The starting design is a 92-residue minibinder set against a polymer-forming cytoskeletal protein from the Patescibacteria group.

Target: MFNRENKLEKFKDAETVIGASIKVKGNFHGQGNIIIEGTLEGSLKTDASIFIGEKAKVVAAVEARDLIVNGEIKGNTKVKNYLSLGGTAKINGDVQYGVLSIEKGAIINGQLLATGEPGKKGTEKEEENENKLIEE

Starting design: SSFELIFTIGGYTVIINFYEEDEELLSRIFARYLRRLSEEHRRFEEELAKDPREGVRRILEKVREAFADELDMTFEIGDNGEVEVVVRAKHN

This is the structural model for those sequences.
Amino acid sequence: MFNRENKLEKFKDAETVIGASIKVKGNFHGQGNIIIEGTLEGSLKTDASIFIGEKAKVVAAVEARDLIVNGEIKGNTKVKNYLSLGGTAKINGDVQYGVLSIEKGAIINGQLLATGEPGKKGTEKEEENENKLIEE
Amino acid sequence: SSFELIFTIGGYTVIINFYEEDEELLSRIFARYLRRLSEEHRRFEEELAKDPREGVRRILEKVREAFADELDMTFEIGDNGEVEVVVRAKHN
């Protein structure tokens, strides 16, 4: 686990980098940190951390220990520990997480479930959908 | 195929199909493969600009050599701007 100030530094030695011009189709299961700046379709899973870049488009079920999102995810997301949504993040699907950090501007269309329990639902929607109006 | 990578090098569309049922093995090989492909792409940038077809061939040959003990890799550079690559893991 890493603190918020060091989360992006950890990705300098990422095991897998999918660059902006790359499209991947299939089921990717890695063990190390993954950076996605391109397109991925299917499923994406790692035992470590995933960084989704601002222009990345992920149409997949996503599972990770920690997840940092600046781009778009369409599909359900399961994060064991830390989920960070940057201001450009957009998620369409349900999200499970341990700890959540949301920057102003992030969009989530779906349910948020703290603690990662499949049947447990957060009873309150996050206020991130209103943050877009403030940024105008 | 169970896994497909689509990539552009020197104006060629490179489609790499990995055939391996062991998902953990495939993921480890894929991570190293992608890193090496990116390194060779960078190394041959000038050759790609002068002779794209030969540049692509050299890049793919270097990747194949790097993984010769672990992978069976074949490729064919088509006249239509496409490169078909087939990758299979070697098993003892």
């Amino acid at each position: 686990m890493f603190n918020r100030e060091n989360k992006l530094e950890k990705f300098k030695d990422a095991e897998t980098v999918i660059g902006a011009s790359i499209k991947v189709k299939g089921n990717f299961h890695g063990q190390g940190n993954i950076i996605i700046e391109g397109t991925l379709e299917g499923s994406l899973k790692t035992d470590a951390s995933i960084f989704i870049g601002e222009k990345a488009k992920v149409v997949a079920a996503v599972e990770a220990r920690d997840l940092i999102v600046n781009g778009e995810i369409k599909g359900n997301t399961k994060v064991k520990n830390y989920l960070s949504l940057g201001g450009t993040a957009k998620i369409n699907g349900d999200v499970q997480y341990g700890v959540l950090s949301i920057e102003k501007g992030a969009i989530i269309n779906g349910q948020l479930l703290a603690t990662g329990e499949p049947g447990k639902k957060g009873t309150e929607k996050e206020e991130e959908n209103e943050n877009k109006l403030i940024e105008e | 195929s169970s896994f497909e990578l689509i990539f552009t090098i020197g104006g060629y569309t490179v489609i790499i199909n990995f055939y391996e049922e062991d998902e953990e093995l495939l993921s480890r090989i894929f991570a190293r493969y992608l890193r090496r492909l990116s390194e060779e792409h960078r190394r041959f940038e000038e050759e790609l600009a002068k002779d794209p077809r030969e540049g692509v061939r050299r890049i793919l040959e270097k990747v194949r050599e790097a993984f010769a003990d672990e992978l069976d890799m074949t490729f064919e550079i088509g006249d239509n701007g496409e490169v078909e690559v087939v990758v299979r893991a070697k098993h003892n």

All structures and outcomes here are a model's predictions, plausible but untested by experiment.

The binder's first strand pairs with a target strand, its E4 and I6 making backbone hydrogen bonds to target K25 and K23. Binder F3 rests on target G26 and F28, and binder F7 on target I22. From the binder's first helix, E24, F30, A31 and L34 meet target Q31, T16, F28, E15 and I18, while binder R35 hydrogen-bonds to the backbone of target E15.

Every replacement is in the binder, and each mutant is compared with the template, the best design so far.

## Mutant 1: R35W

Does the R35W mutant bind more tightly or more loosely than the template? More loosely, the model predicts. Tryptophan replaces the flexible helix arginine that reaches the backbone of target E15, and no reliable pose emerges. That hydrogen bond may matter in this template.

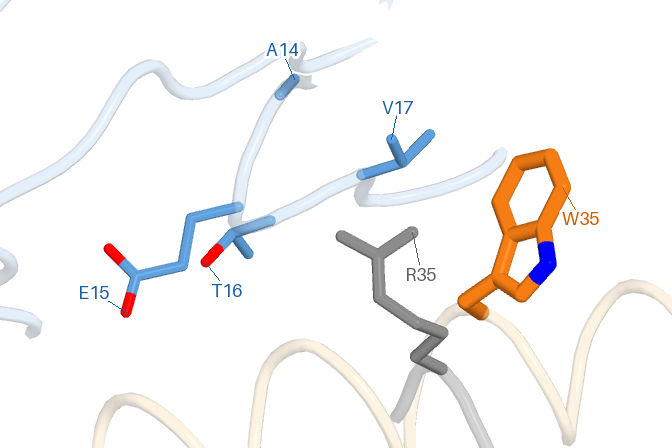
R35W near target A14, E15, T16 and V17, with the old side chain gray, the new one orange and the target's residues blue. Dashes in these pictures mark polar contacts in a single prediction; the description keeps to bonds found in a majority of the models.

## Mutant 2: R28E

Can R28E out-bind the template? No, it is predicted to fall short. Binder R28, on the helix, has no lasting contact with the target, yet reversing its charge leaves the pose uncertain. The contacts do not explain why.

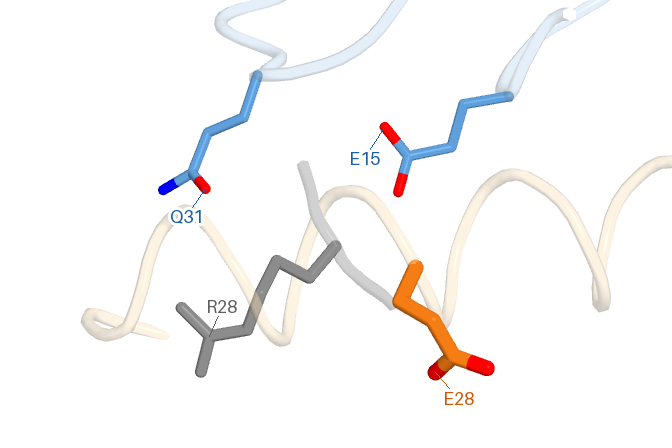
R28E with target E15 and Q31.

## Mutant 3: E4K

How does E4K alter the interaction? The modelled interaction is greatly diminished. Binder E4 pairs backbone to backbone with target K25, whereas the mutant has no dependable placement. Bringing two positive lysines together plausibly disturbs the strand pairing.

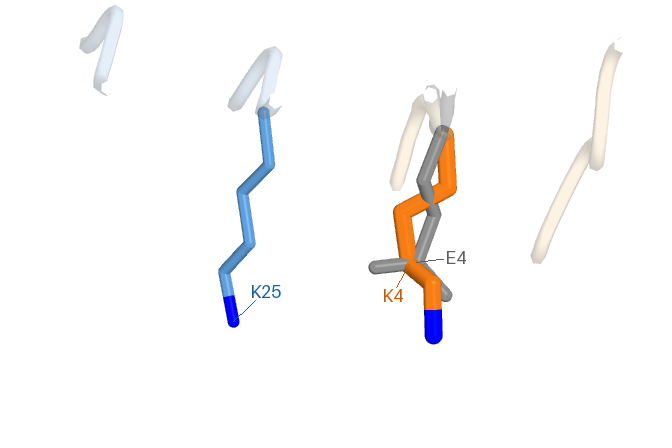
E4K laid onto the template's pose, beside target K25.

## Mutant 4: R35N

Is R35N a favorable change for binding? No, it is predicted to be unfavorable, and the pose is in doubt. Asparagine is polar but perhaps too short to replace arginine's hydrogen bond to target E15.

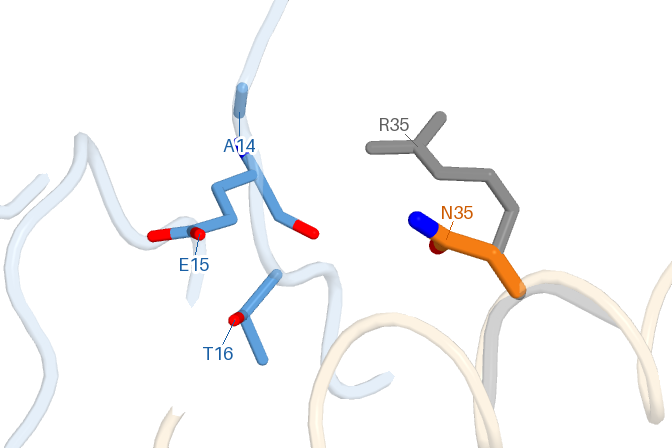
R35N laid onto the template's pose, near target A14, E15 and T16.

## Mutant 5: L34V

Does L34V compromise recognition of the target? Yes, predicted recognition suffers. Binder L34 reaches from the helix to target I18, and with valine the model cannot place the binder securely. The shorter, beta-branched side chain probably covers this hydrophobic spot less well.

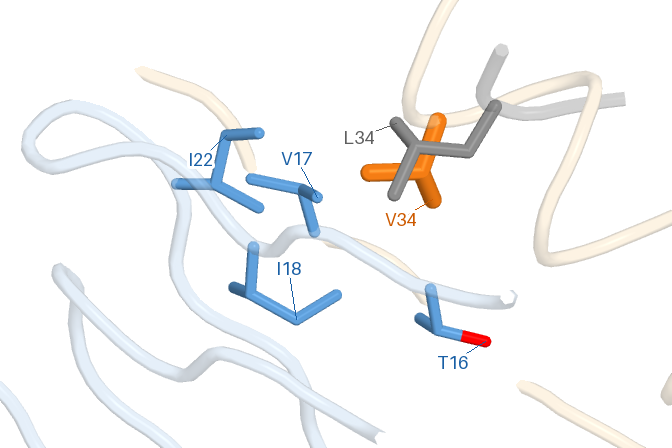
L34V with target T16, V17, I18 and I22.

## Mutant 6: F7M and E23N

Would F7M with E23N make the binder better? Probably, yes, and this mutant becomes the template. On the strand, methionine gives up phenylalanine's steady contact with target I22, which binder L34 now picks up. On the helix, binder position 23 only grazes target H29, before and after. Repacking around I22 may help, but neither replacement can be credited alone.

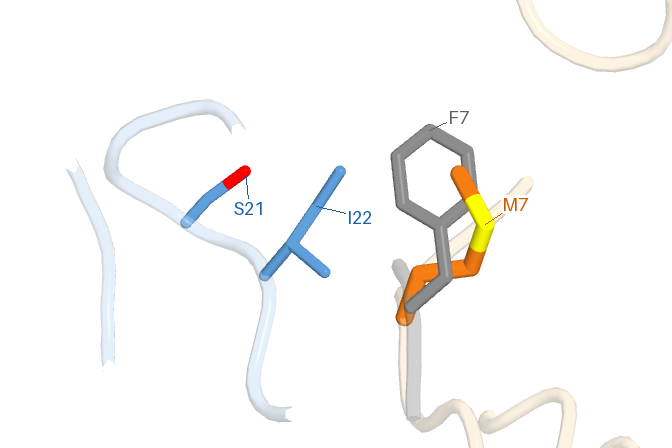
F7M beside target S21 and I22.

## Mutant 7: T8P

Does T8P tighten or loosen binding? It tightens predicted binding greatly, and joins the template. Binder T8, on the first strand, has no steady partner, but proline settles against target S21, and binder R35 gains a hydrogen bond to the backbone of target A14. Proline's ring may both supply contact and hold the backbone in a useful shape.

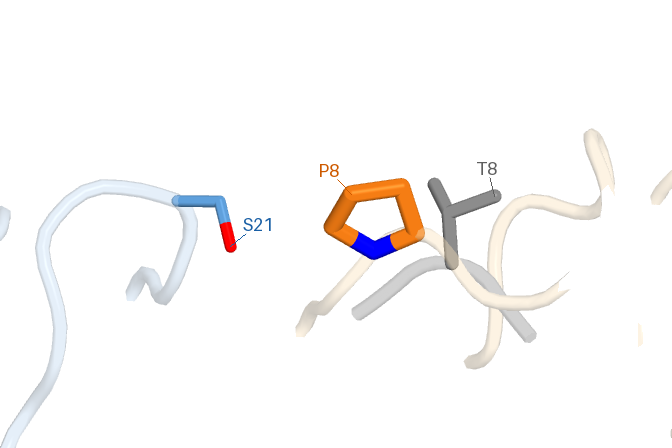
T8P beside target S21.

## Mutant 8: F3Y and P8S

Can F3Y with P8S out-bind the template? No, it falls far short in the prediction. Tyrosine keeps phenylalanine's contacts with target N27 and F28, loses target G26, and hydrogen-bonds to the backbone of target H29. Serine lets go of target S21, and binder S27 no longer rests on H29. Losing proline is a likely cause, given its earlier benefit, though tyrosine may contribute.

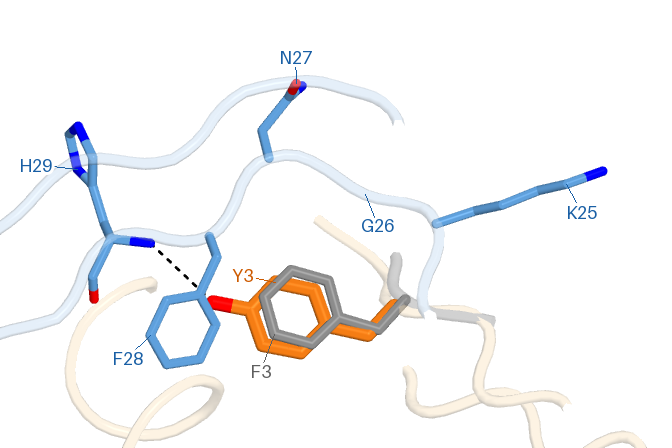
F3Y along target K25 to H29.

## Mutant 9: F3I

What does F3I do to the interaction? The computed interaction is enhanced, and F3I enters the template. Phenylalanine lies against target G26, N27 and F28, while isoleucine only brushes target V24, K25, N27 and F28. A salt bridge from binder E4 to target K25 also disappears. These contacts do not explain the gain, though isoleucine's preference for strands might.

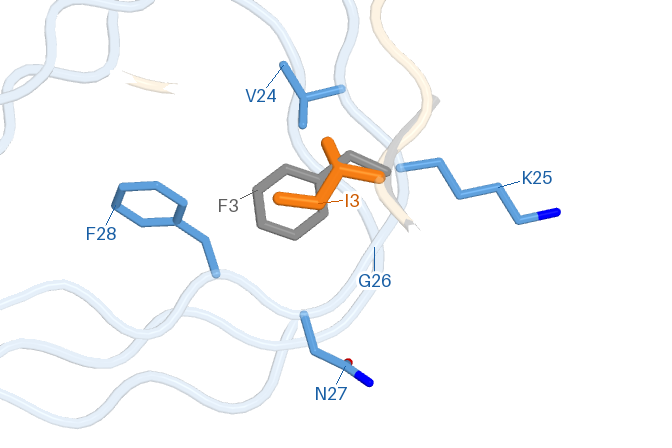
F3I along target V24 to F28.

## Mutant 10: E24M

Is E24M favorable for binding? It is predicted to be neutral, so the template stays. Methionine lies against target H29 and Q31, which the helix glutamate only skims, but the closer contact brings no evident benefit.

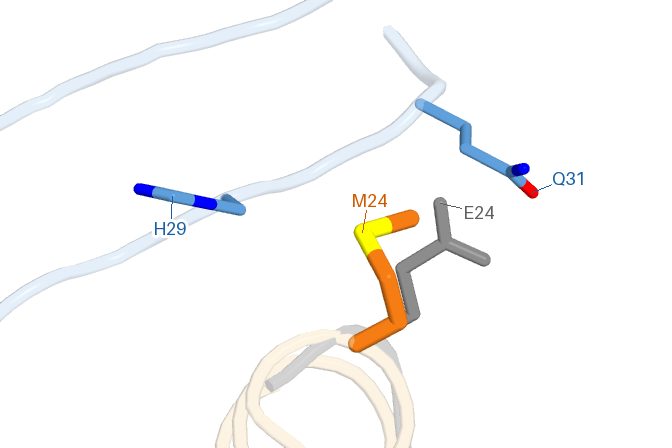
E24M with target H29 and Q31.

## Mutant 11: N23Q and E24S

Do N23Q and E24S compromise recognition? No, modelled recognition is about the same, and the template stands. The longer glutamine turns a glancing contact with target H29 into a firm one, while serine drops glutamate's faint contacts with target H29 and Q31. The effects may cancel, or both may be small.

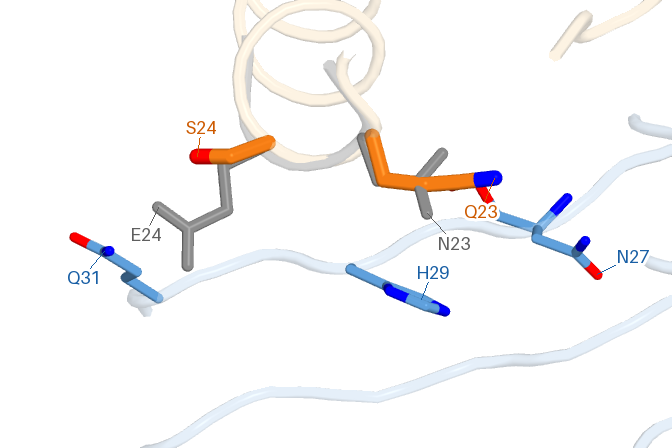
N23Q and E24S near target N27, H29 and Q31.

## Mutant 12: L5P

Would L5P make the binder better? Probably not; it looks far worse. Either residue only skims target I22, K23 and V24. Binder I3 gains contact with target V24 and F28, and binder A31 with target T16, while binder S27 slips off target H29. Proline lacks an amide hydrogen and probably distorts the strand between the binder's pairing residues, E4 and I6.

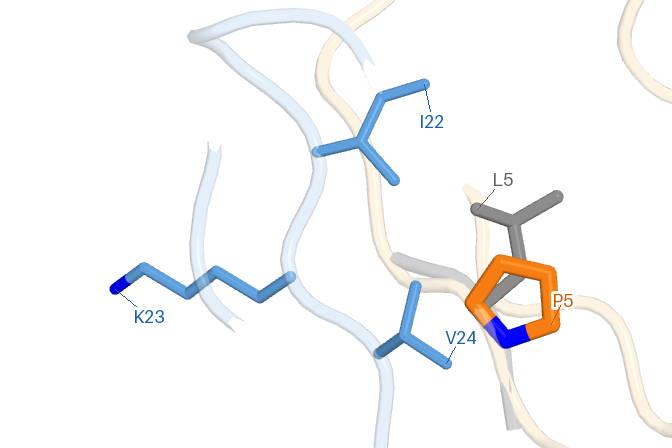
L5P opposite target I22, K23 and V24.

## Mutant 13: R35D

Does the R35D mutant bind more tightly or more loosely? Neither; it is expected to bind about as well, and is not kept. Aspartate loses arginine's hydrogen bond to target A14 and finds no steady substitute. Replacing this arginine hurts the starting design, so the improved template may depend on it less.

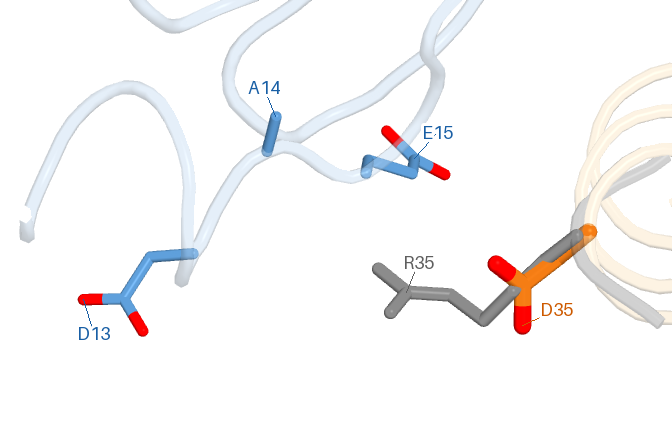
R35D near target D13, A14 and E15.

## Mutant 14: I6R and S27A

Can I6R with S27A out-bind the template? No, predicted binding falls far short, with no trustworthy pose. Binder I6 pairs with target K23, which might repel arginine. Binder S27, on the helix, nestles against target F28 and H29 and hydrogen-bonds to the H29 backbone, and alanine lacks its hydroxyl. Either replacement could be responsible.

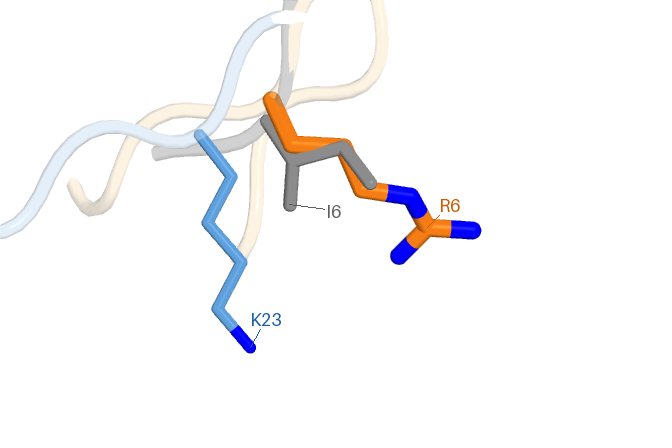
I6R laid onto the template's pose, beside target K23.

## Mutant 15: P8F and R28Y

How do P8F and R28Y alter the interaction? It is sharply diminished in the model. Phenylalanine hardly reaches target S21, where proline sits snugly. Tyrosine finds target L8 and F11, whereas arginine has no steady partner. The loss of proline again seems a likely cause, but it is not isolated here.

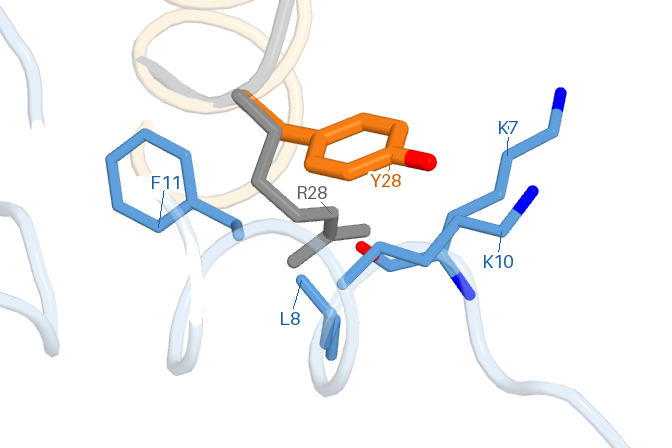
R28Y near target K7, L8, K10 and F11, with the template laid onto the mutant's pose.

## Mutant 16: E4D and L5Y

Are E4D and L5Y together favorable for binding? No, they are predicted to be strongly unfavorable, and the pose becomes unreliable. Aspartate shortens the residue paired with target K25 and suits strands poorly. Tyrosine adds bulk where leucine lightly meets target I22, K23 and V24. Either might upset the pairing.

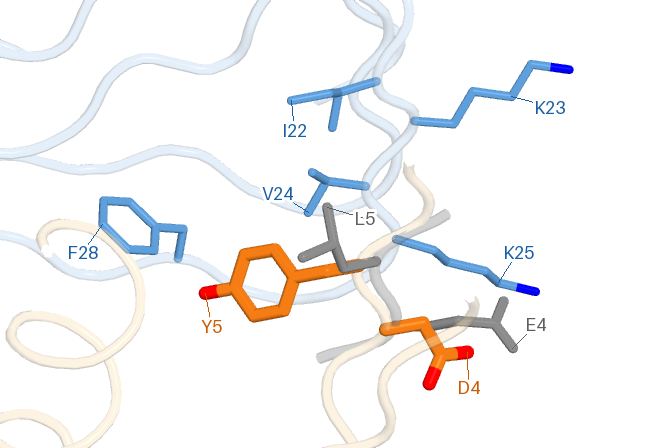
E4D and L5Y laid onto the template's pose, with target I22 to K25 and F28.

## Mutant 17: I6E

Does I6E compromise recognition? No, predicted recognition is essentially unaffected, and the template keeps isoleucine. Glutamate preserves the backbone hydrogen bond to target K23 and also leans against that lysine. The position apparently does not need a hydrophobic side chain.

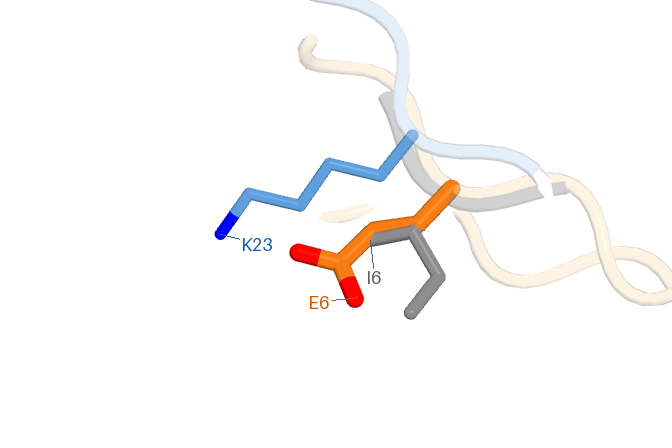
I6E beside target K23.

## Mutant 18: S27L and L34T

Would S27L with L34T improve the binder? Probably not; it looks much worse and has no settled pose. Leucine adds bulk by target F28 and H29 and cannot make serine's side-chain hydrogen bond. Threonine offers target I18 a shorter, more polar partner. Both helix contacts may suffer, and their shares cannot be separated.

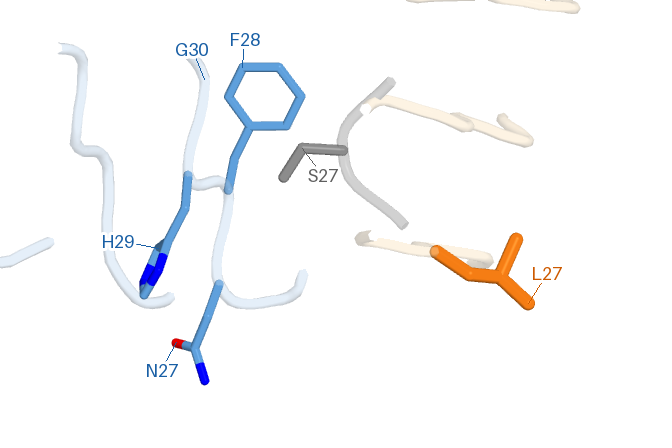
S27L laid onto the template's pose, along target N27 to G30.

## Mutant 19: E24N

Does E24N tighten or loosen binding? Neither; computed binding is about level, so the template is retained. Asparagine keeps glutamate's light touch on target H29 and loses the one on target Q31, again suggesting a tolerant helix position.

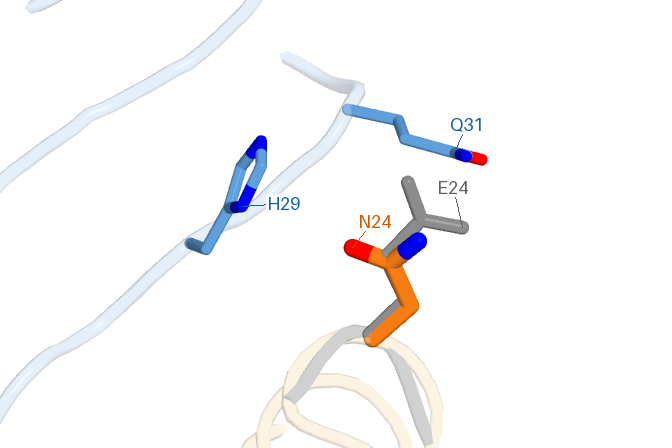
E24N with target H29 and Q31.

## What the predictions favor

The best design is mutant 9, which carries F3I, F7M, T8P and E23N and is predicted to bind far better than the start, in a confidently modelled pose.

Final design: SSIELIMPIGGYTVIINFYEEDNELLSRIFARYLRRLSEEHRRFEEELAKDPREGVRRILEKVREAFADELDMTFEIGDNGEVEVVVRAKHN

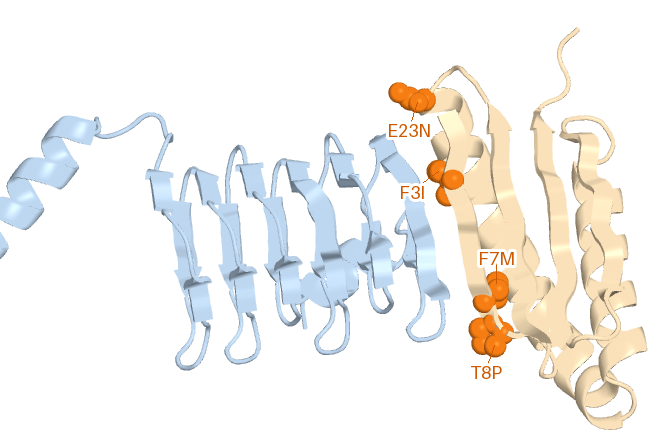
The final complex, with the target pale blue, the binder pale orange and the side chains that differ from the start as orange spheres.

The predictions favor a binder strand whose positions 4 and 6 pair with the backbone of target K25 and K23. Glutamate suits position 4, and isoleucine or glutamate suits 6. Isoleucine is preferred to phenylalanine at 3, and proline at 8, against target S21, gives the largest gain. Binder M7 rests on target I22 in the final model, though that contact is not steady when it is first introduced.

On the helix, they favor a small hydrogen-bonding serine at 27 against target F28 and H29, and leucine at 34 against target I18. Binder F30, never varied, covers target V24 and F28. Binder position 24 is tolerant, and arginine at 35 seems dispensable in the improved template.

The binder changes to avoid are lysine at 4, proline at 5 and valine at 34. Replacing P8 or S27, or introducing aspartate at 4, tyrosine at 5 or arginine at 6, also looks risky, although these losses appear only in paired replacements.